Researcher: The starting design is an antibody Fv against PqqA binding protein 2 from Pseudomonas putida, numbered sequentially along each chain.

Target: MNLIDRQQALALGRGLRLDWEPRKACHVLLYAGGIIELNASAGWVLELLDGHSTVATVIDRLAQRFPNVPGLEEDVLAFLEVARAKSWIE

Starting design: VH: EVQLVESGGGLVQPGGSLRLSCAASGFYIIYLGMNWVRQAPGKGLEWVGQIRRKSNGYTTHYAESVKGRFTISRDDSKNSLYLQMNSLKTEDTAVYYCARRESSLVLLESYWGQGTTVTVSS VL: DIVMTQTPLSLSVTPGQPASISCKSSQSLLNSNGKNYLNWVLQKPGQSPQRLIYEASKRDSGVPDRFSGSGSGTDFTLKISRVEAEDVGVYYCMQYLSNPTFGQGTKLEIK

This is the structural model for those sequences.
């Protein structure tokens, strides 16, 4: 089992760019083959991935933005696993 | 690819038992609560039960229609969810789906398996 | 358990016309954090269910903007502004405030 480590730093996958699409009020991932629309929560997580901040730090920042969310850490870790599987992050 | 694949369905007589499996790939279920949902032929969706994650003690909850007869378990090291069904009745005939439990912040896409069919008849 | 009641149970719509589905819950789905814990789910013929709307009013990624959800507390509505052939299937409301429960479903057909 290759779990996401709380102490690792993550970034968007190579060749991907996170952008805001005002017409749809959502974040999008841009890549050479097209565009992926993100739900709001996914966009919020991805915009915090700068390649230097640890996963623990990202979770702390989200908890400050969204206080009193039960299971926030586990939800973020599960999302990051899916994003890694989709090659959205590295 | 993110997938949930159910298996173990089949034909069984009333009073019999059957064990369903749900194998996850492309993500790890260890972070998540998991649900079983069923759909009888020509009917709507009915929640069967859930199992919480390890940090919540793997606690389980069941719909009244199955309580005492069905047991949900998980093996996080195999990335798998199970449904043990005992004392089966004809009304348990359905397609059974596994699904990730919905989170408060809704970070994840909604993934349902393709389902496995259980038929309870004499 | 929270009981979810949908109306109508069946709906036949001419293409291009609007459709509206109501869902009522036996308890408020509005949490103290200001969020309504209600999803709308579509099951197209021969397919597994898919989420359309979460938090009562937010479209999931890739869901066309002709779908909109509204309501709060115990009364919720899904609207399709212009029904298309690809919209056929059974629509369910689902609460996830507690042990999840579904409405009975609304079958949408094209006339």

How does it sit?

Modeller: Every structure and outcome here is computed, with no experiment behind it. Heavy-chain Tyr31, Leu107 and Leu108 lie against the target helix spanning Glu74 to Lys86, and heavy-chain Glu109 forms a salt bridge with that lysine. The light chain meets target Leu38 and Asn39.

Researcher: In CDR-H3, the backbone at position 105 hydrogen-bonds to target Ser41. What does heavy-chain leucine 105 to isoleucine do?

Modeller: This mutant is predicted to bind better and becomes the template. Ile105 rests against target Val69 and Leu72, so its different branching may suit that hydrophobic patch.

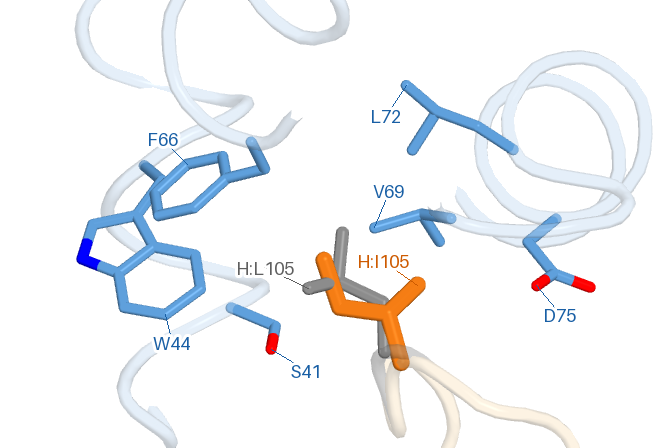
Heavy-chain leucine 105 (gray) to isoleucine (orange), with target Ser41, Val69 and Leu72 in blue. Throughout, dashed lines are the polar contacts of just the one model drawn; the discussion ignores those that don't recur across predictions.

Researcher: And heavy-chain leucine 107 to proline? The leucine touches target Ser41, Asp75, Val76 and Phe79.

Modeller: Predicted binding is far weaker. No reliable structure emerges, but proline plausibly removes hydrophobic contact and constrains the loop.

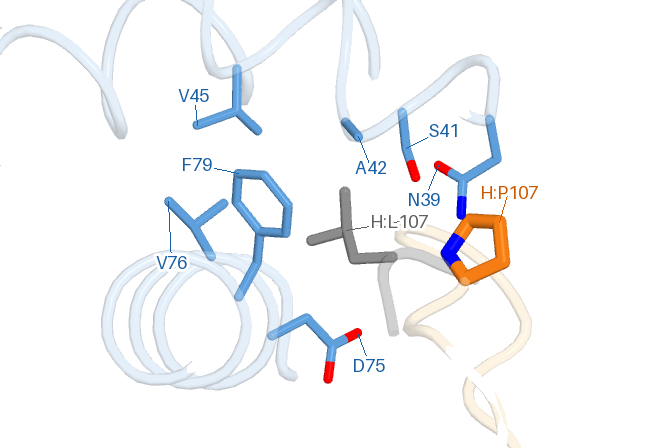
Heavy-chain leucine 107 to proline, with target Ser41, Val76 and Phe79.

Researcher: What about heavy-chain tyrosine 31 to leucine with arginine 53 to asparagine? Tyr31, in CDR-H1, covers target Glu74, Leu77, Ala78 and Glu81. Arg53, in CDR-H2, contacts target Gly71 and Glu74 and pairs with Asp75.

Modeller: That is a large predicted loss. The complex cannot be placed with confidence, and this mutant alone cannot separate the two changes.

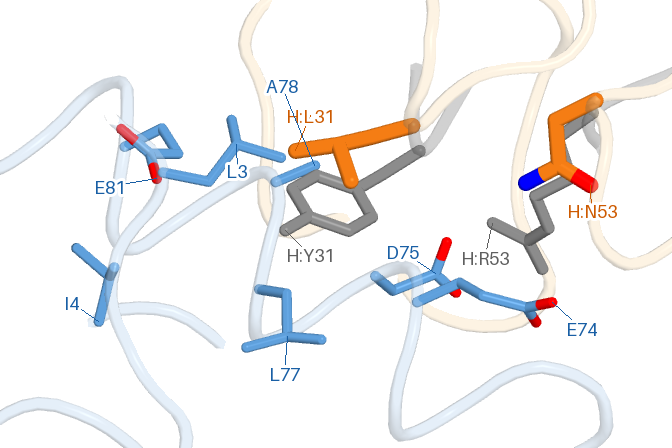
Heavy-chain tyrosine 31 to leucine and arginine 53 to asparagine, with target Glu74, Asp75 and Leu77.

Researcher: Ser103, in CDR-H3, only grazes target Asp75. How does heavy-chain serine 103 to tyrosine fare?

Modeller: Predicted binding is probably weaker. The ring meets Asp75, but heavy-chain Ile105 and Leu107 lose target Leu72 and Ser41 respectively, suggesting that its bulk shifts the loop.

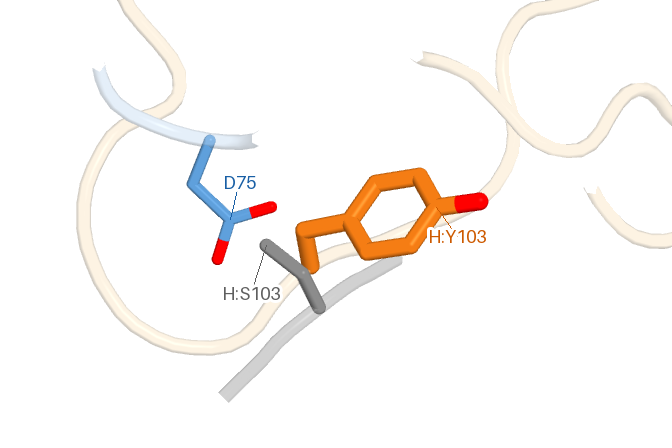
Heavy-chain serine 103 to tyrosine, with target Asp75.

Researcher: Suppose heavy-chain leucine 107 to proline, at the contact with target Val76 and Phe79, accompanies light-chain serine 61 to tyrosine. That CDR-L2 serine touches target Glu37 and Leu38.

Modeller: The modelled interface deteriorates. Tyr61 meets target Ile36 and Glu37, while Pro107 makes only a backbone hydrogen bond to target Asn39. Heavy-chain Leu108 also leaves target Ala78 and Val82, so lost helix packing is a likely cause.

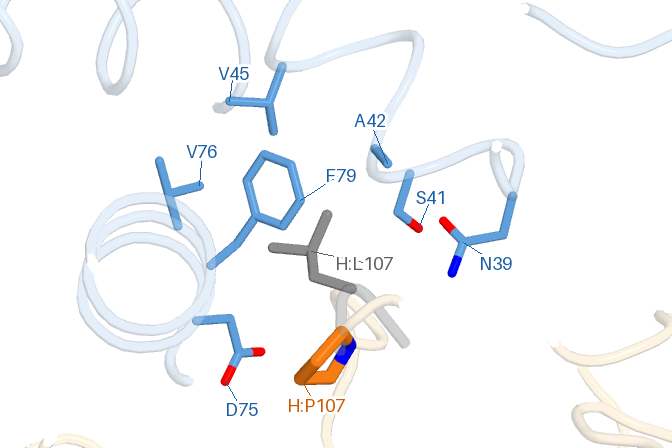
Heavy-chain leucine 107 to proline, with target Asn39, Val76 and Phe79.

Researcher: What of heavy-chain leucine 108 to tryptophan? The leucine sits against target Ala78, Phe79 and Val82.

Modeller: It is predicted to bind worse. Tryptophan keeps only Val82, perhaps being too large to settle against the helix.

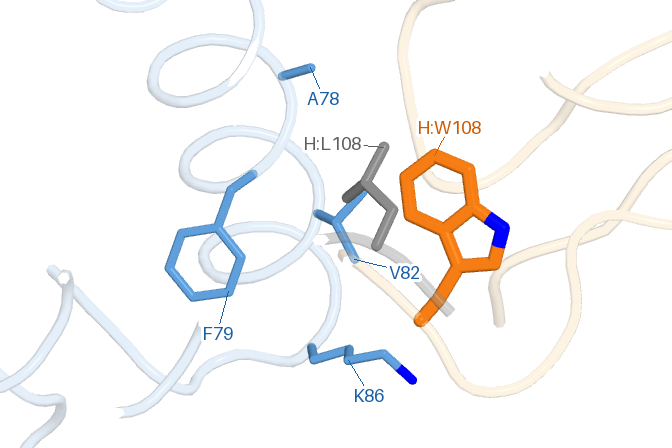
Heavy-chain leucine 108 to tryptophan, with target Ala78, Phe79 and Val82.

Researcher: And heavy-chain arginine 53 to asparagine alone, where arginine engages target Gly71, Glu74 and Asp75?

Modeller: Predicted binding is about the same, so the template stays. Asn53 merely brushes Glu74, but a new backbone hydrogen bond from heavy-chain Leu108 to target Asn39 may help compensate.

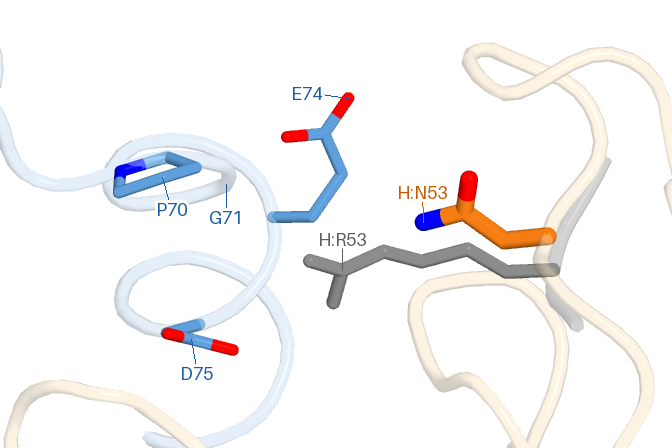
Heavy-chain arginine 53 to asparagine, with target Gly71, Glu74 and Asp75.

Researcher: What about heavy-chain isoleucine 105 to tyrosine, at the contact with target Val69 and Leu72?

Modeller: There is no clear predicted gain or loss, and isoleucine stays. Tyrosine keeps both partners and adds target Ser41, Trp44 and Phe66, so extent of contact doesn't explain the result.

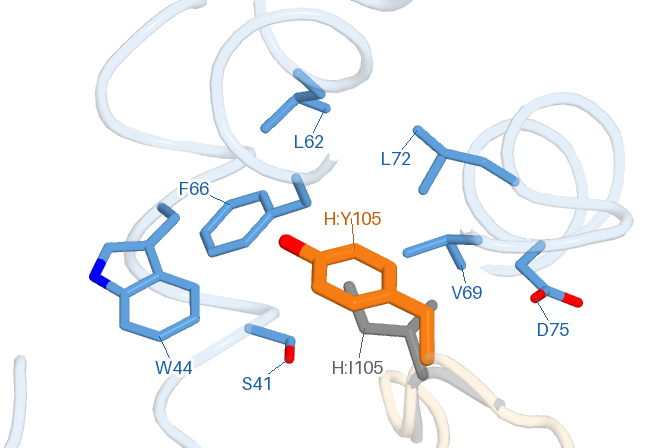
Heavy-chain isoleucine 105 to tyrosine, with target Trp44, Phe66 and Val69.

Researcher: In CDR-H1, take heavy-chain glycine 26 to methionine with tyrosine 31 to leucine. The glycine skims target Ala85, and the tyrosine spans target Glu74 to Glu81.

Modeller: Predicted binding hardly moves, and neither change is kept. Met26 rests on Ala85, while Leu31 holds only target Leu77 and Ala78. The added and lost contacts may cancel.

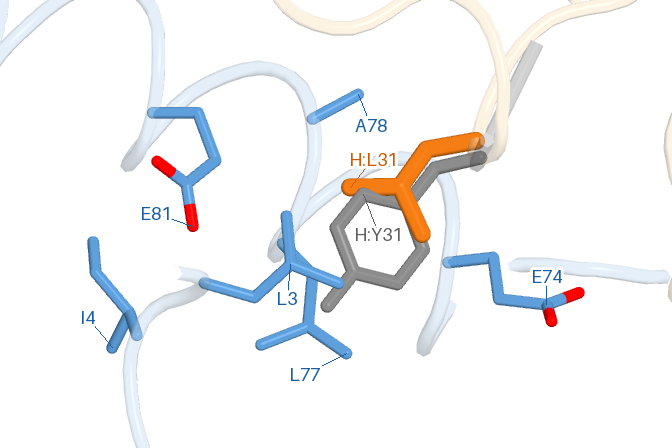
Heavy-chain tyrosine 31 to leucine, with target Glu74, Leu77, Ala78 and Glu81.

Researcher: How about heavy-chain serine 103 to glutamine with light-chain tyrosine 37 to leucine? The serine scarcely reaches target Asp75, and the CDR-L1 tyrosine has no lasting target contact.

Modeller: The predicted gain is large, and this becomes the template. Gln103 hydrogen-bonds to the backbone of Asp75, and heavy-chain Ser104 gains hydrogen bonds to target Pro70 and Asp75. Leu37 makes no steady contact either. A better-anchored CDR-H3 could explain the gain, though neither change is isolated.

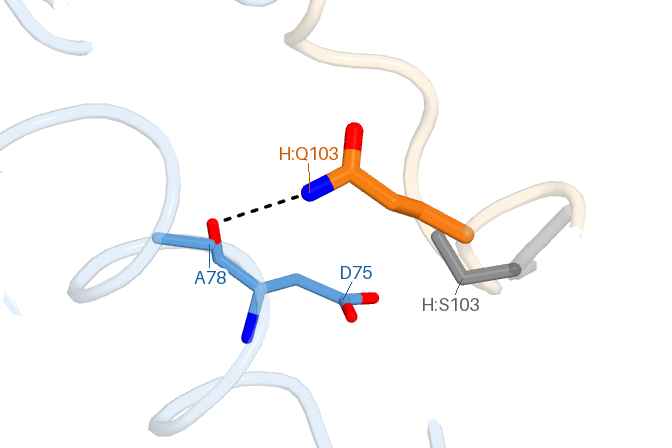
Heavy-chain serine 103 to glutamine, with target Asp75 and Ala78.

Researcher: And heavy-chain leucine 32 to methionine, where the CDR-H1 leucine leans on target Ala78?

Modeller: That is probably a predicted loss. Methionine hardly reaches Ala78, so its flexible chain may fit less snugly.

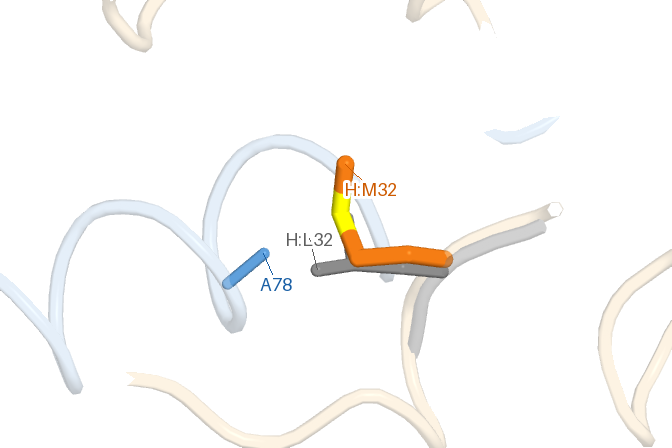
Heavy-chain leucine 32 to methionine, with target Ala78.

Researcher: What does light-chain serine 61 to leucine do? The serine now touches target Glu37 and Leu38, and its backbone bonds to Asn39.

Modeller: The modelled interface probably deteriorates. Leucine retains only Glu37, and light-chain Asp60 also loses its hydrogen bond to Asn39, apparently without enough new packing in return.

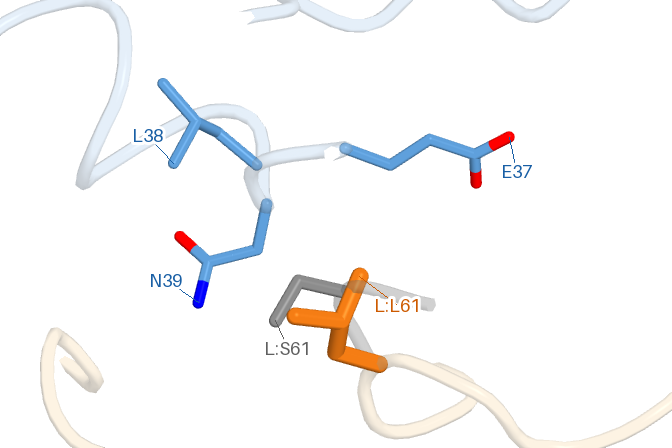
Light-chain serine 61 to leucine, with target Glu37, Leu38 and Asn39.

Researcher: From those same serine contacts, what about light-chain serine 61 to tyrosine alone?

Modeller: Predicted binding is slightly stronger, making this the template. Tyr61 lies against target Leu38, Asn39, Ala42 and Trp88. The Asp60 bond is lost again, but the ring's reach may outweigh that.

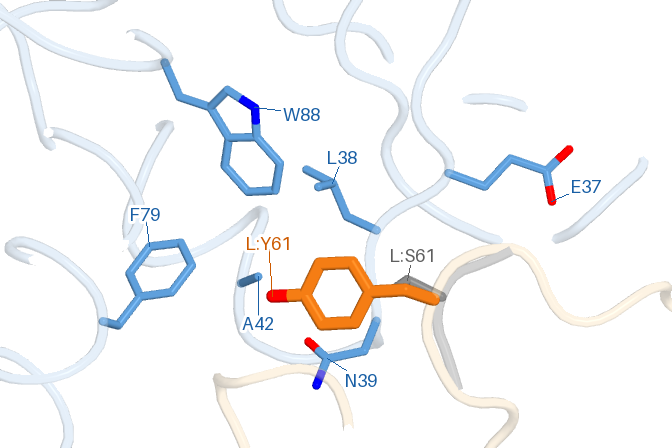
Light-chain serine 61 to tyrosine, with target Leu38, Ala42 and Trp88.

Researcher: And light-chain tyrosine 61 to histidine, exchanging the ring that touches target Ala42 and Trp88?

Modeller: The mutant is predicted to bind worse. Histidine hydrogen-bonds to target Asn39 but misses Ala42 and Trp88, suggesting that packing matters more here.

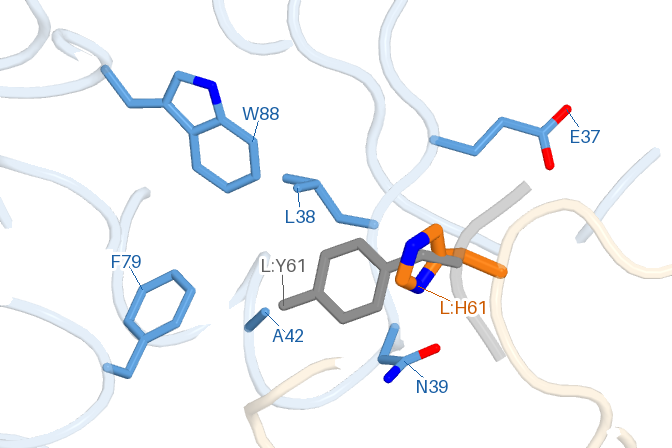
Light-chain tyrosine 61 to histidine, with target Asn39, Ala42 and Trp88.

Researcher: What about light-chain lysine 58 to isoleucine with tyrosine 61 to arginine? The lysine has no steady target partner, while the tyrosine covers the patch around target Trp88.

Modeller: The modelled interface deteriorates sharply. Ile58 just brushes target Ala40. Arg61 loses Ala42 and Trp88 and approaches the like charge of target Lys86. Repulsion may contribute, but the two changes cannot be separated.

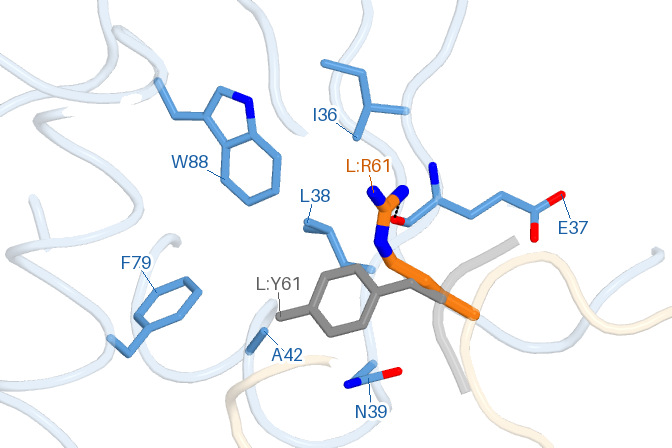
Light-chain tyrosine 61 to arginine, with target Glu37, Ala42 and Trp88.

Researcher: How does heavy-chain glutamine 103 to lysine fare? The glutamine bonds to the backbone of target Asp75.

Modeller: It is predicted to bind far worse. Lysine forms a salt bridge with Asp75, but the backbone bond disappears, as do those from heavy-chain Ser104. That network seems more valuable than charge pairing.

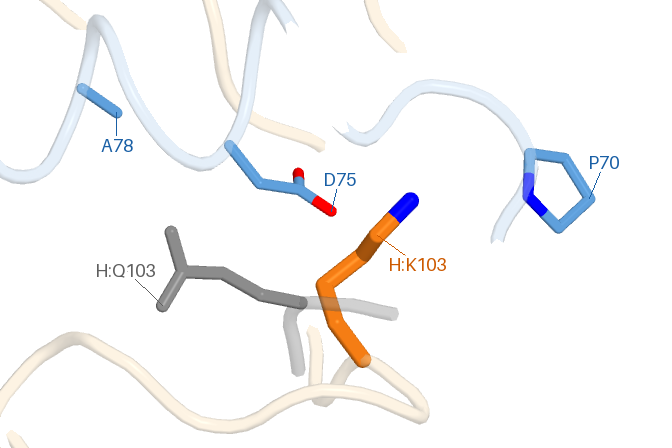
Heavy-chain glutamine 103 to lysine, with target Pro70 and Asp75.

Researcher: And heavy-chain arginine 53 to threonine? The arginine now touches target Glu74 and pairs with Asp75.

Modeller: Predicted binding is weaker. Threonine hydrogen-bonds to Glu74, but the salt bridge goes, and heavy-chain Ile105 loses target Ser41 and Asp75. Since asparagine is tolerated in an earlier template, the disturbed packing may matter more than charge.

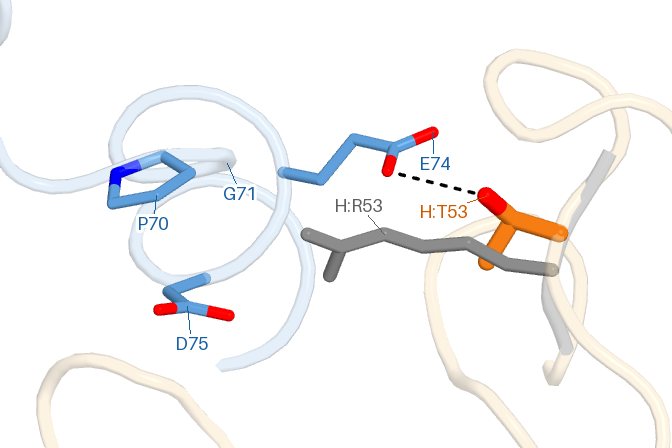
Heavy-chain arginine 53 to threonine, with target Glu74 and Asp75.

Researcher: Which design is best overall?

Modeller: The template carrying heavy-chain Gln103 and Ile105 with light-chain Leu37 and Tyr61. Its interface is confidently modelled, and it is predicted to bind far better than the start.

Final design: VH: EVQLVESGGGLVQPGGSLRLSCAASGFYIIYLGMNWVRQAPGKGLEWVGQIRRKSNGYTTHYAESVKGRFTISRDDSKNSLYLQMNSLKTEDTAVYYCARREQSIVLLESYWGQGTTVTVSS VL: DIVMTQTPLSLSVTPGQPASISCKSSQSLLNSNGKNLLNWVLQKPGQSPQRLIYEASKRDYGVPDRFSGSGSGTDFTLKISRVEAEDVGVYYCMQYLSNPTFGQGTKLEIK

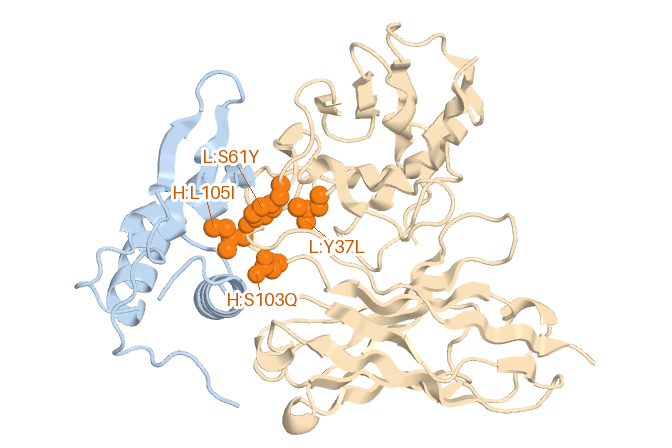
The final complex, with the target pale blue, the binder pale orange and the changed side chains as orange spheres.

Researcher: What does this target want from a binder?

Modeller: The predictions favor leucines at heavy-chain 107, 108 and probably 32, against the target helix around Ala78 and Phe79. Heavy-chain 105 suits isoleucine or tyrosine beside target Val69 and Leu72. Heavy-chain 103 favors glutamine, bonding to the backbone of target Asp75, and light-chain 61 modestly favors a tyrosine reaching target Ala42 and Trp88.

They argue against heavy-chain proline at 107, tryptophan at 108, threonine at 53, and lysine or probably tyrosine at 103, and against replacing light-chain Tyr61 with histidine or, less certainly, arginine. Close fit and backbone hydrogen bonds appear to count for more than added bulk or charge.